# Reading an Antibody Interface on a Bacterial Lectin Domain

The target is a calcium-mediated lectin domain-containing protein from the bacterium *Burkholderia dolosa*; lectins are proteins that recognize sugars. The sequence used here may be one domain of it.

Target sequence: MSASNTQISLQPNTRYGATVLVNSPVVQTVTLHIDGGNANGQQFVGSAASVTSNLGTYVFSTGASGKVTLDVTSDGASSSISVRDMLSSLGCVVAGASGKNDTHQLFNDALVVFNGPLK

The binder is an antibody Fv, a heavy and a light variable domain, and the baseline begins as this pair.

Starting binder: VH: EVQLVESGGGLVQPGGSLRLSCAASGFTLGTNRIHWVRQAPGQGLEWVAYIRASYGLLSYADSVKGRFTISADTSKNTAYLQMNSLRAEDTAVYYCARLYVEQIGQTLYAYLDYWGQGTLVTVSS VL: DIQMTQSPSSLSASVGDRVTITCRASQSIGDFLAWYQQKPGKAPKLLIYSASNLASGVPSRFSGSRSGTDFTLTISSLQPEDFATYYCQQIDFAKMRMTFGQGTKVEIK

In silico complex, binder last:
């Protein structure tokens, strides 16, 4: 069973935006915890029917570790997460999630785009 | 028009079993979110379980996990709550209700929009 | 788990009074809170969704508001038909769980 949370390495002590897109009629709950940050984390909740829904952007700073933790559930069930550093700079890191209901495991029920350093 | 009708309640001894039914009309049950909520005599509302049958998704309250099983027969447009190892504290009116969920822009709206009239379960020796 | 603390457990008020009922969440729940009215022998009925939105067919004397984790249901001018028990309810989509407040019984005198 894959865990719903995934640790992601970003640049330390750096300002980022995290933007969440959802593409599923099953409600996606995305929780972002910043190492050294708010214990409750930042949460995005949403769904989409035959569109992509943009749940907005959360601006934050990484701590000394540069670590963040991403937890995604689909109607309460843990999703599998895949992460890619798109530009080998940690400046555009994308996490995609697939719930159990995604038979093709495309990792696009929810997308989280980390974009930084913010200028 | 949307309706939910519970049935299957009754008197049962501790340790016994009952199966409740929630028959839906006016909407497709399998693609919708069906919740069971109970209310002990003179007490407040307590959530019990959830199913979204066509997606194979379900959840249980800790107080019933391992004893209750939620299921659905989409061909009969009906959800079920199989209650095993019943205890006195399970005595309640059991409602089924539909959770309405709608995404508008960045905001998700959710609430229980339709409720059945309830079926009484009494667990007594 | 998220706990909802509702107060008061009961109150008595006269027709025409302003009535306020509160719920406090044990942690941030955003606007994922609804208010329900239940009359004796009946299923609950939705009044307010998403903290402050009036449900269809509900009289405008009902309103809801949020301040942080504190949520308020207000009846601006209590009517005889408002005798009922009121419940707040939140949904935790991360776990697909629901929590109700303990309820507030409103008695009209």
């Amino acid at each position: 069973m894959s865990a719903s949370n995934t640790q992601i390495s970003l640049q330390p002590n750096t300002r980022y935006g995290a933007t969440v897109l959802v593409n599923s009629p099953v409600v996606q709950t995305v929780t972002l915890h910043i190492d050294g940050g708010n214990a409750n984390g930042q949460q995005f909740v949403g769904s989409a029917a035959s569109v992509t829904s943009n749940l907005g952007t959360y601006v934050f700073s990484t701590g000394a570790s540069g670590k963040v933790t991403l937890d995604v559930t689909s109607d309460g069930a843990s999703s599998s997460i895949s992460v890619r550093d798109m530009l080998s700079s940690l400046g555009c890191v994308v996490a995609g999630a697939s719930g159990k209901n995604d038979t093709h495991q495309l990792f696009n029920d929810a997308l989280v785009v980390f974009n930084g350093p913010l200028k | 028009e949307v309706q939910l009708v519970e049935s299957g309640g009754g008197l049962v001894q501790p340790g016994g079993s009952l199966r409740l039914s929630c028959a839906a009309s006016g909407f497709t049950l399998g693609t919708n979110r069906i919740h069971w909520v109970r209310q002990a005599p003179g007490q407040g509302l307590e959530w019990v379980a959830y199913i979204r049958a066509s997606y194979g998704l379900l959840s249980y309250a800790d107080s019933v996990k391992g004893r209750f099983t939620i299921s659905a027969d989409t061909s009969k447009n009906t959800a079920y709550l199989q209650m095993n190892s019943l205890r006195a504290e399970d005595t309640a009116v059991y409602y089924c209700a539909r959770l309405y969920v709608e995404q508008i822009g960045q905001t998700l709206y959710a609430y229980l929009d339709y409720w059945g009239q309830g079926t009484l379960v009494t667990v007594s020796s | 788990d998220i706990q909802m603390t509702q107060s008061p457990s009961s109150l008595s008020a006269s027709v025409g009074d302003r009535v306020t009922i509160t719920c406090r969440a044990s942690q941030s729940i955003g606007d994922f809170l609804a208010w329900y009215q239940q009359k004796p022998g009946k299923a609950p009925k939705l009044l307010i969704y998403s903290a402050s939105n009036l449900a269809s067919g509900v009289p405008s004397r009902f309103s809801g508001s949020r301040s942080g984790t504190d949520f308020t249901l207000t009846i601006s001018s209590l009517q005889p038909e408002d005798f009922a028990t009121y419940y707040c309810q939140q949904i935790d989509f991360a776990k697909m769980r629901m929590t109700f407040g303990q309820g507030t019984k409103v008695e009209i005198k």

Residues are numbered sequentially along each chain, not by an antibody scheme. The prefixes H: and L: mark the binder's heavy and light chains; residues without a prefix belong to the target.

The site combines strand surface with neighboring loops. On the loops, P25, V26 and V27 offer a mostly nonpolar patch, while D75 supplies a negative charge. On the strands, V45 and L55 add greasy surface, and T29 and T73 offer polar groups. In the starting model, CDR-H1 and CDR-H2 gather around P25, V26 and D75, CDR-H3 reaches V27, G46, S47 and L55, and the light chain covers T29, V45 and T73. The structures and the outcomes below are all computed, and no experiment has yet tested them.

## The charge at D75 and the light-chain aromatic

The opening mutant combines H:R33I, H:R52M and L:F93S. Both arginines form salt bridges with D75 and hydrogen bonds to the backbone of P25. L:F93 rests on V27 and V45, while its own backbone hydrogen-bonds to T29 and to the backbone of G76. Together the mutations are predicted to impair binding severely, and the baseline is kept. The model finds no reliable placement for any of the three new side chains. A likely reason is that isoleucine and methionine cannot answer the charge of D75, though the loss of the aromatic ring at L:93 may contribute as well.

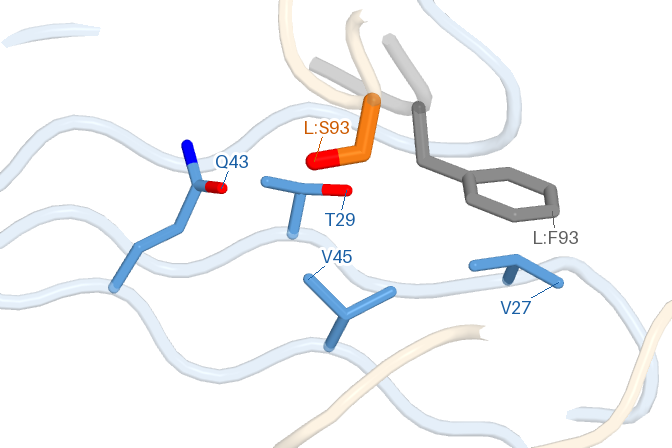
Close-up of L:F93S laid onto the baseline's pose, with the old side chain in gray, the new one in orange and target residues V27, T29, Q43 and V45 in blue. Throughout, dashed lines are the polar contacts of just the one model drawn; some don't hold up in repeat predictions, and the text doesn't count them.

H:T31G changes a CDR-H1 residue that has no steady contact with the target. Trimming it to glycine is predicted to be neutral, and the baseline stays as it is. The glycine makes no steady contact either, which fits a position that contributes little directly to the interface.

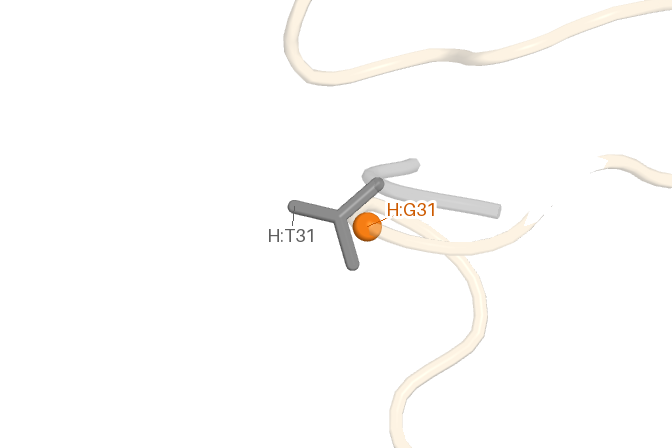
Close-up of H:T31G, where no target residue is close enough to be drawn.

The next mutant pairs H:Y55I with L:F93L. H:Y55, in CDR-H2, lies against P25, V26 and N101; L:F93 has the packing and backbone bonds described above. This pair is expected to hurt binding, so neither mutation is carried forward. H:I55 still meets V26 and N101 but loses P25, and L:L93 keeps V27 and V45 while its backbone bonds to T29 and G76 disappear. Nearby, H:R52 loses its bond to the backbone of P25 and H:L57 loses V26. Swapping two aromatic rings for smaller aliphatic chains probably leaves less surface buried, but the pair cannot say which swap matters more.

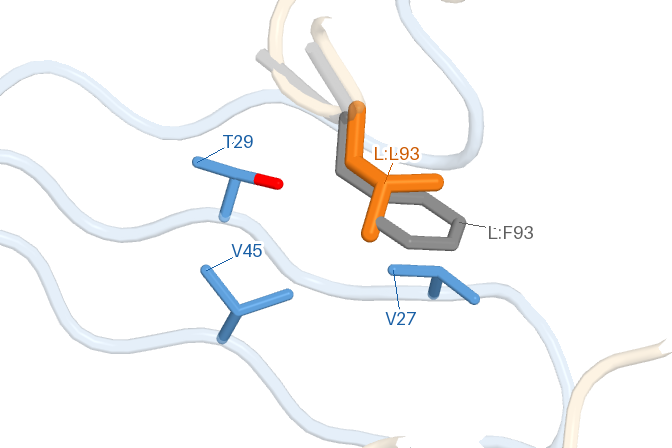
Close-up of L:F93L with target residues V27, T29 and V45.

## Heavy-chain tyrosines and the CDR-H3 leucine

H:Y55L is joined by H:L108D. The tyrosine covers P25, V26 and N101, and H:L108, in CDR-H3, packs against V27 and G46. The combination is predicted to be strongly deleterious, and the baseline does not change. Neither new residue receives a dependable position in the model. Aspartate at H:108 places a negative charge where the leucine met nonpolar V27, a plausible source of the trouble, although H:Y55L could share the blame.

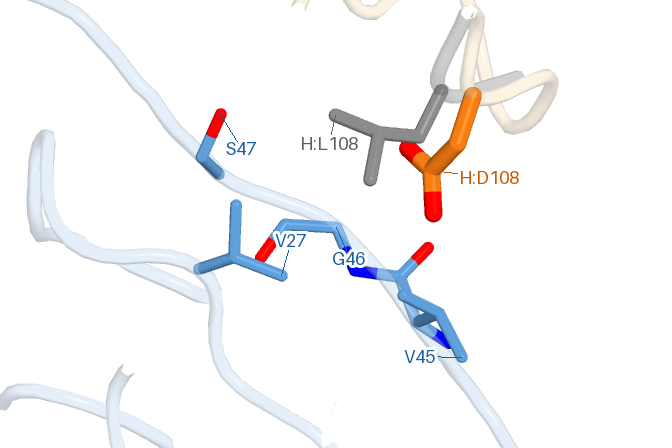
Close-up of H:L108D laid onto the baseline's pose, with target residues V27, V45, G46 and S47.

H:Y50E comes together with L:F93Y. H:Y50 both packs against D75 and hydrogen-bonds to it; L:F93 fills its place against V27 and V45. For this mutant, a large loss of binding is predicted, and both mutations are dropped. The modelled pose is too uncertain to assign new contacts. Glutamate beside D75 would set two negative charges against each other, which probably hurts; the effect of the added hydroxyl at L:93 cannot be separated from it.

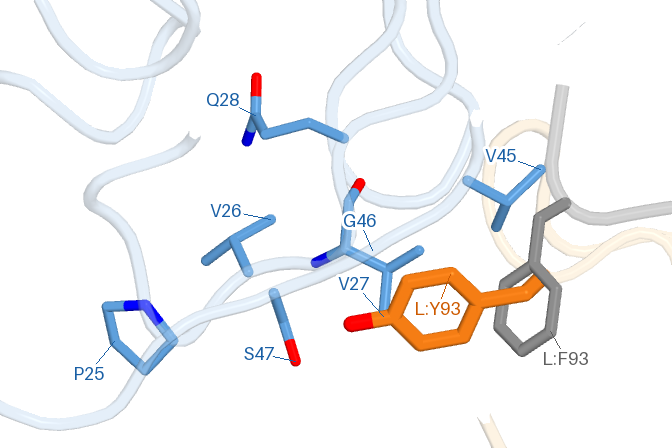
Close-up of L:F93Y laid onto the baseline's pose, with target residues P25, V26, V27, Q28, V45, G46 and S47.

H:Y55W tests a larger aromatic by itself at the position that covers P25, V26 and N101. The mutation is predicted to be neutral, so tyrosine remains in the baseline. The tryptophan touches the same three target residues, which suggests that a broad aromatic face serves here and that extra size brings no further gain.

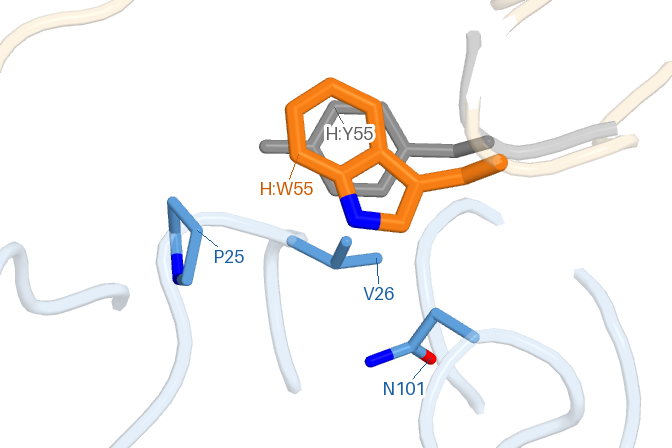
Close-up of H:Y55W with target residues P25, V26 and N101.

H:Y50F and H:L108K are made together. The first removes the hydroxyl from the tyrosine that hydrogen-bonds to D75; the second replaces the leucine on V27 and G46 with a long, positively charged chain. Binding is predicted to suffer greatly, and the baseline is retained. No trustworthy arrangement emerges for either residue. Phenylalanine's side chain cannot make the hydrogen bond to D75, and lysine brings charge to a nonpolar contact; either change, or both, may be responsible.

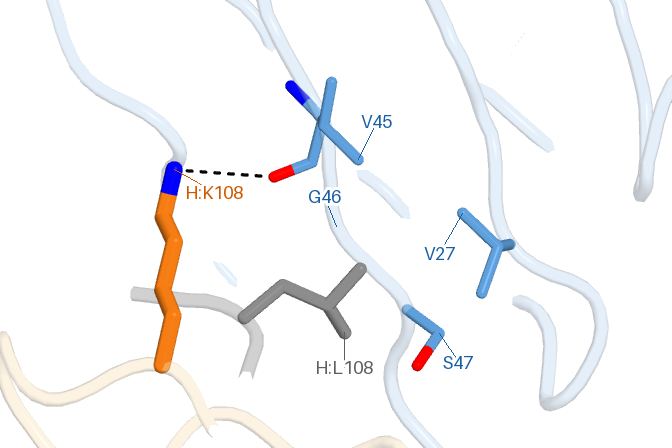
Close-up of H:L108K with target residues V27, V45, G46 and S47.

## The light chain along the strands

One mutant carries H:Y55F, L:F32I and L:K95D. H:Y55 lies on P25, V26 and N101, L:F32 in CDR-L1 packs against V45, and L:K95 in CDR-L3 only grazes G76. The set is predicted to be deleterious, and none of it is kept. H:F55 holds all three of the tyrosine's contacts, and L:D95 remains at the edge of G76. L:I32, however, has no steady contact, while the backbone of L:A94 gains a hydrogen bond to T29. The clearest visible loss is the aromatic packing on V45, which may explain the result, but the three mutations are not tested apart.

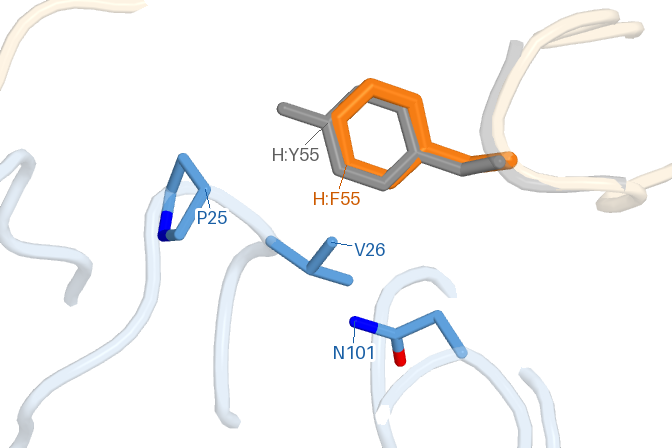
Close-up of H:Y55F with target residues P25, V26 and N101.

H:Y50V, L:F32Y and L:A94Y form the next mutant. H:Y50 packs against and hydrogen-bonds to D75, L:F32 covers V45, and the small L:A94 sits against T29 while its backbone hydrogen-bonds to T73. The combined change is expected to hurt binding badly, leaving the baseline untouched. The model gives no settled contacts for the replacements. Valine cannot supply the side-chain hydrogen bond that tyrosine gives D75, and a bulky tyrosine may not fit where alanine sat; the result does not divide the cost between them or exclude L:F32Y.

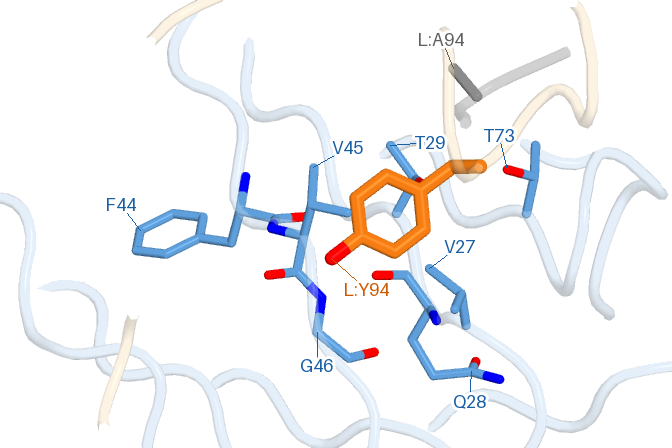
Close-up of L:A94Y laid onto the baseline's pose, with target residues V27, Q28, T29, F44, V45, G46 and T73.

## The CDR-H2 tip and the arginine pair

H:L57F is combined with L:S52T. H:L57 packs against V26 and D75, whereas L:S52, in CDR-L2, has no steady contact with the target. This mutant is predicted to improve binding, and it becomes the new baseline. H:F57 now reaches V26, S74, D75, A77, K100 and N101, a much wider footprint. L:T52 still makes no steady contact, and the backbone bond between L:F93 and G76 is lost. The larger aromatic surface at H:57 is the likelier source of the gain, though the pairing does not prove it.

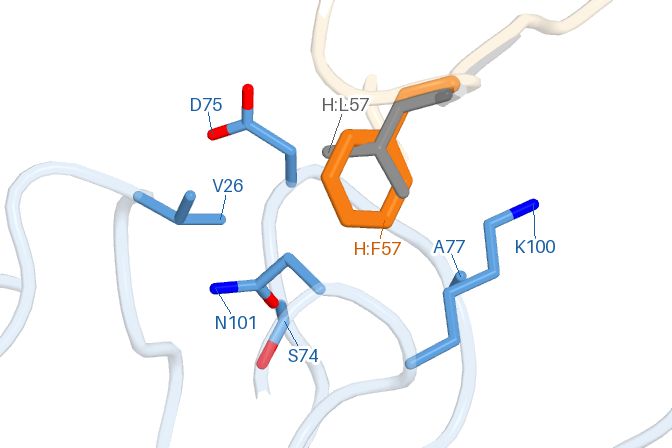
Close-up of H:L57F with target residues V26, S74, D75, A77, K100 and N101.

H:R33S is made alone on this baseline, in which H:R33 forms a salt bridge with D75. The loss of that arginine is predicted to be beneficial, and H:S33 is carried forward. The serine has no steady contact of its own. H:Y50 exchanges its hydrogen bond to the side chain of D75 for one to that residue's backbone, and H:Y55 gains packing on P25. These shifts do not fully explain the improvement; one possibility is that H:R52 already answers the charge of D75, making a second arginine dispensable.

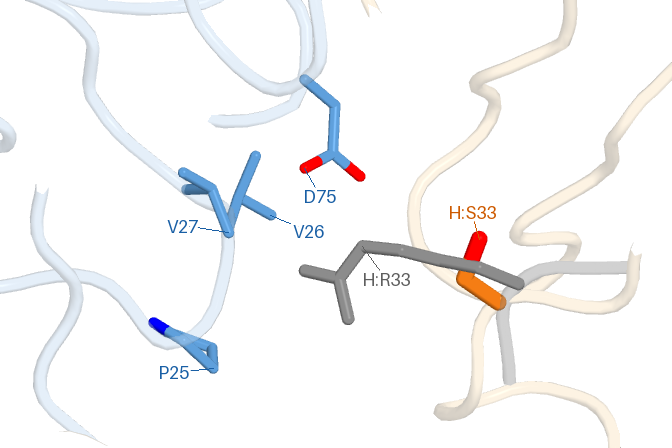
Close-up of H:R33S with target residues P25, V26, V27 and D75.

The next mutant reverses that arrangement with H:S33R and H:R52Y, and adds L:I91T. H:S33 makes no steady contact, H:R52 holds a salt bridge with D75 and a hydrogen bond to the backbone of P25, and L:I91 has no steady contact. Binding is predicted to improve, and all three mutations enter the baseline. H:R33 takes over both the salt bridge and the bond to P25, while H:Y52 packs against V26 and D75. L:T91 remains without steady contact. H:Y50 regains its bond to the side chain of D75 while keeping the one to its backbone, H:Y55 adds N101, and H:Q103 adds G46. One arginine plus an aromatic neighbor may use this corner better than a lone arginine does, but the three mutations share the credit.

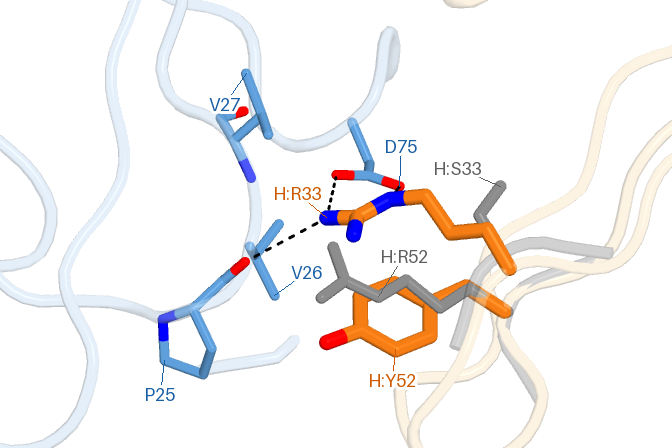
Close-up of H:R52Y and H:S33R with target residues P25, V26, V27 and D75.

## CDR-H3 and the outer loop positions

H:Y52F and H:L108F are introduced together. H:Y52 packs against V26 and D75; H:L108 now covers V27, V45 and G46. Their joint effect is predicted to be neutral, and the baseline keeps tyrosine and leucine. Both phenylalanines preserve the contacts of the residues they replace, though H:Q103 loses its packing on G46. Nonpolar character seems to be the shared feature that suits H:108.

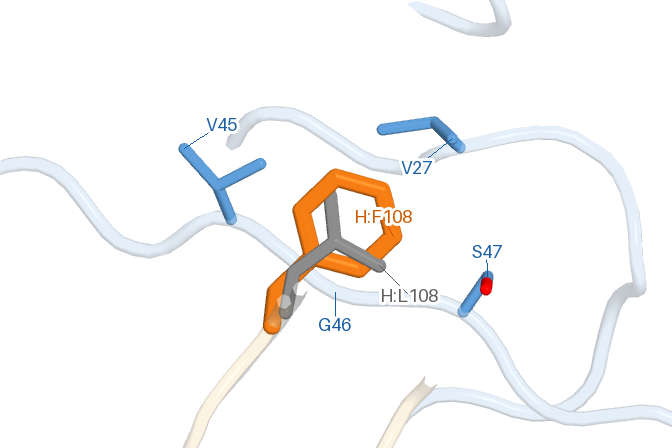
Close-up of H:L108F with target residues V27, V45, G46 and S47.

H:Y111K replaces a CDR-H3 tyrosine that has no steady contact with the target. No meaningful change in binding is predicted, and the mutation is not adopted. The lysine makes no steady contact either, so even a new positive charge appears to matter little here.

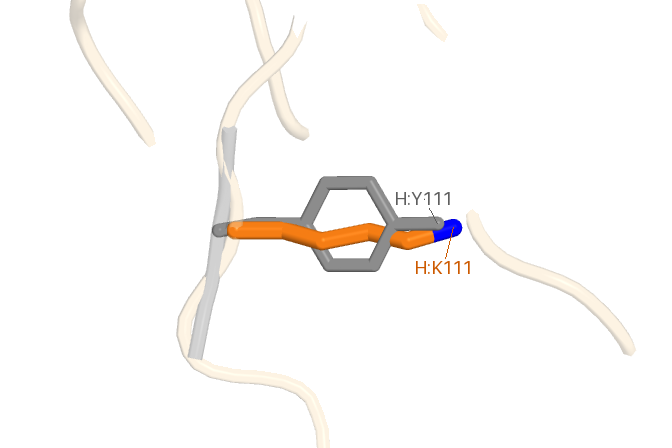
Close-up of H:Y111K, where no target residue is close enough to be drawn.

H:T31D, H:A110S and L:N53T alter three positions in CDR-H1, CDR-H3 and CDR-L2, none with a steady target contact. As a group they are predicted to be neutral, and the baseline stands. The new residues also lack steady contacts. H:Y52 loses D75 and H:L108 loses V45, yet these small shifts bring no predicted penalty overall.

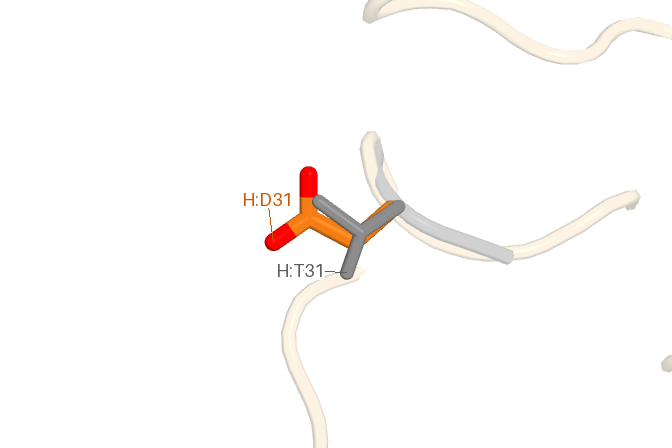
Close-up of H:T31D, where no target residue is close enough to be drawn.

H:Y55E, H:F57L and H:Q106F are combined next. H:Y55 covers P25, V26 and N101; H:F57 spreads over V26, S74, D75, A77, K100 and N101; H:Q106, in CDR-H3, rests on L55. The trio is expected to impair binding, and the baseline is unchanged. H:E55 keeps V26 and hydrogen-bonds to N101 but gives up P25. H:L57 retains only V26, D75 and N101, while H:F106 widens its contact to N54, L55 and G56. Elsewhere, the backbone of H:G56 loses its hydrogen bond to K100. Losing aromatic surface at H:55 and H:57 probably outweighs the added packing at H:106, though the mutations are not separated.

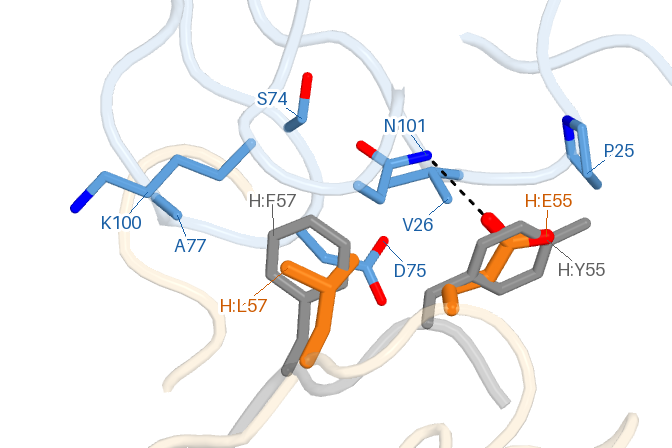
Close-up of H:F57L and H:Y55E with target residues P25, V26, S74, D75, A77, K100 and N101.

## The resulting interface

The best design overall is the baseline that gained H:S33R, H:R52Y and L:I91T. Relative to the starting binder it carries H:R52Y, H:L57F, L:S52T and L:I91T, with arginine back at H:33. Its binding is predicted to be far better than that of the starting pair.

Final binder: VH: EVQLVESGGGLVQPGGSLRLSCAASGFTLGTNRIHWVRQAPGQGLEWVAYIYASYGFLSYADSVKGRFTISADTSKNTAYLQMNSLRAEDTAVYYCARLYVEQIGQTLYAYLDYWGQGTLVTVSS VL: DIQMTQSPSSLSASVGDRVTITCRASQSIGDFLAWYQQKPGKAPKLLIYSATNLASGVPSRFSGSRSGTDFTLTISSLQPEDFATYYCQQTDFAKMRMTFGQGTKVEIK

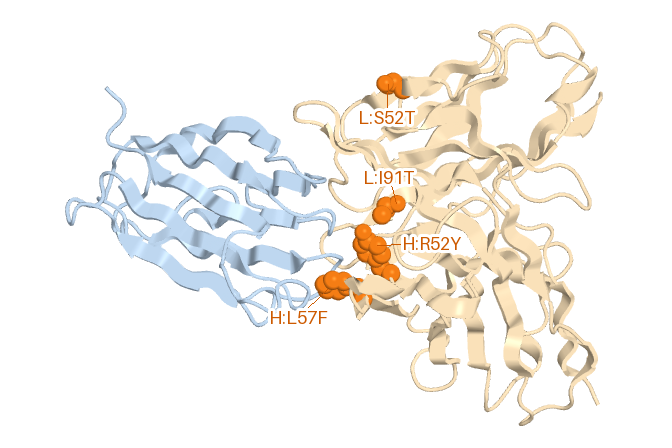
The whole final complex, with the target in pale blue, the binder in pale orange and the side chains that differ from the start as orange spheres.

## What this target wants from a binder

The predictions favor an arginine facing D75, with aromatic residues around it. That arginine can come from H:33 or H:52; having both is not required, and the best design uses H:R33 beside H:Y52. Replacing both with uncharged residues appears in a mutant with a large predicted loss, although L:F93S is also present there.

H:50 favors tyrosine, which can hydrogen-bond to D75. Glutamate, phenylalanine and valine all occur in strongly impaired mutants, always with other mutations. H:55 favors a broad aromatic over P25, V26 and N101: tryptophan alone is neutral, while isoleucine, leucine and glutamate appear only in losing combinations. Phenylalanine also appears in one, but keeps the tyrosine's contacts. At H:57, phenylalanine is favored over leucine for its wider reach toward S74, A77 and K100.

Against V27, V45 and G46, H:108 favors a nonpolar side chain, leucine or phenylalanine; the charged aspartate and lysine are best avoided. The light chain is best left with phenylalanine at L:32 and L:93 and a small alanine at L:94, though no replacement at these positions is tested alone. H:31 and H:111 tolerate change and offer little leverage. Effort is better spent on aromatic coverage and on a well-placed positive charge at D75.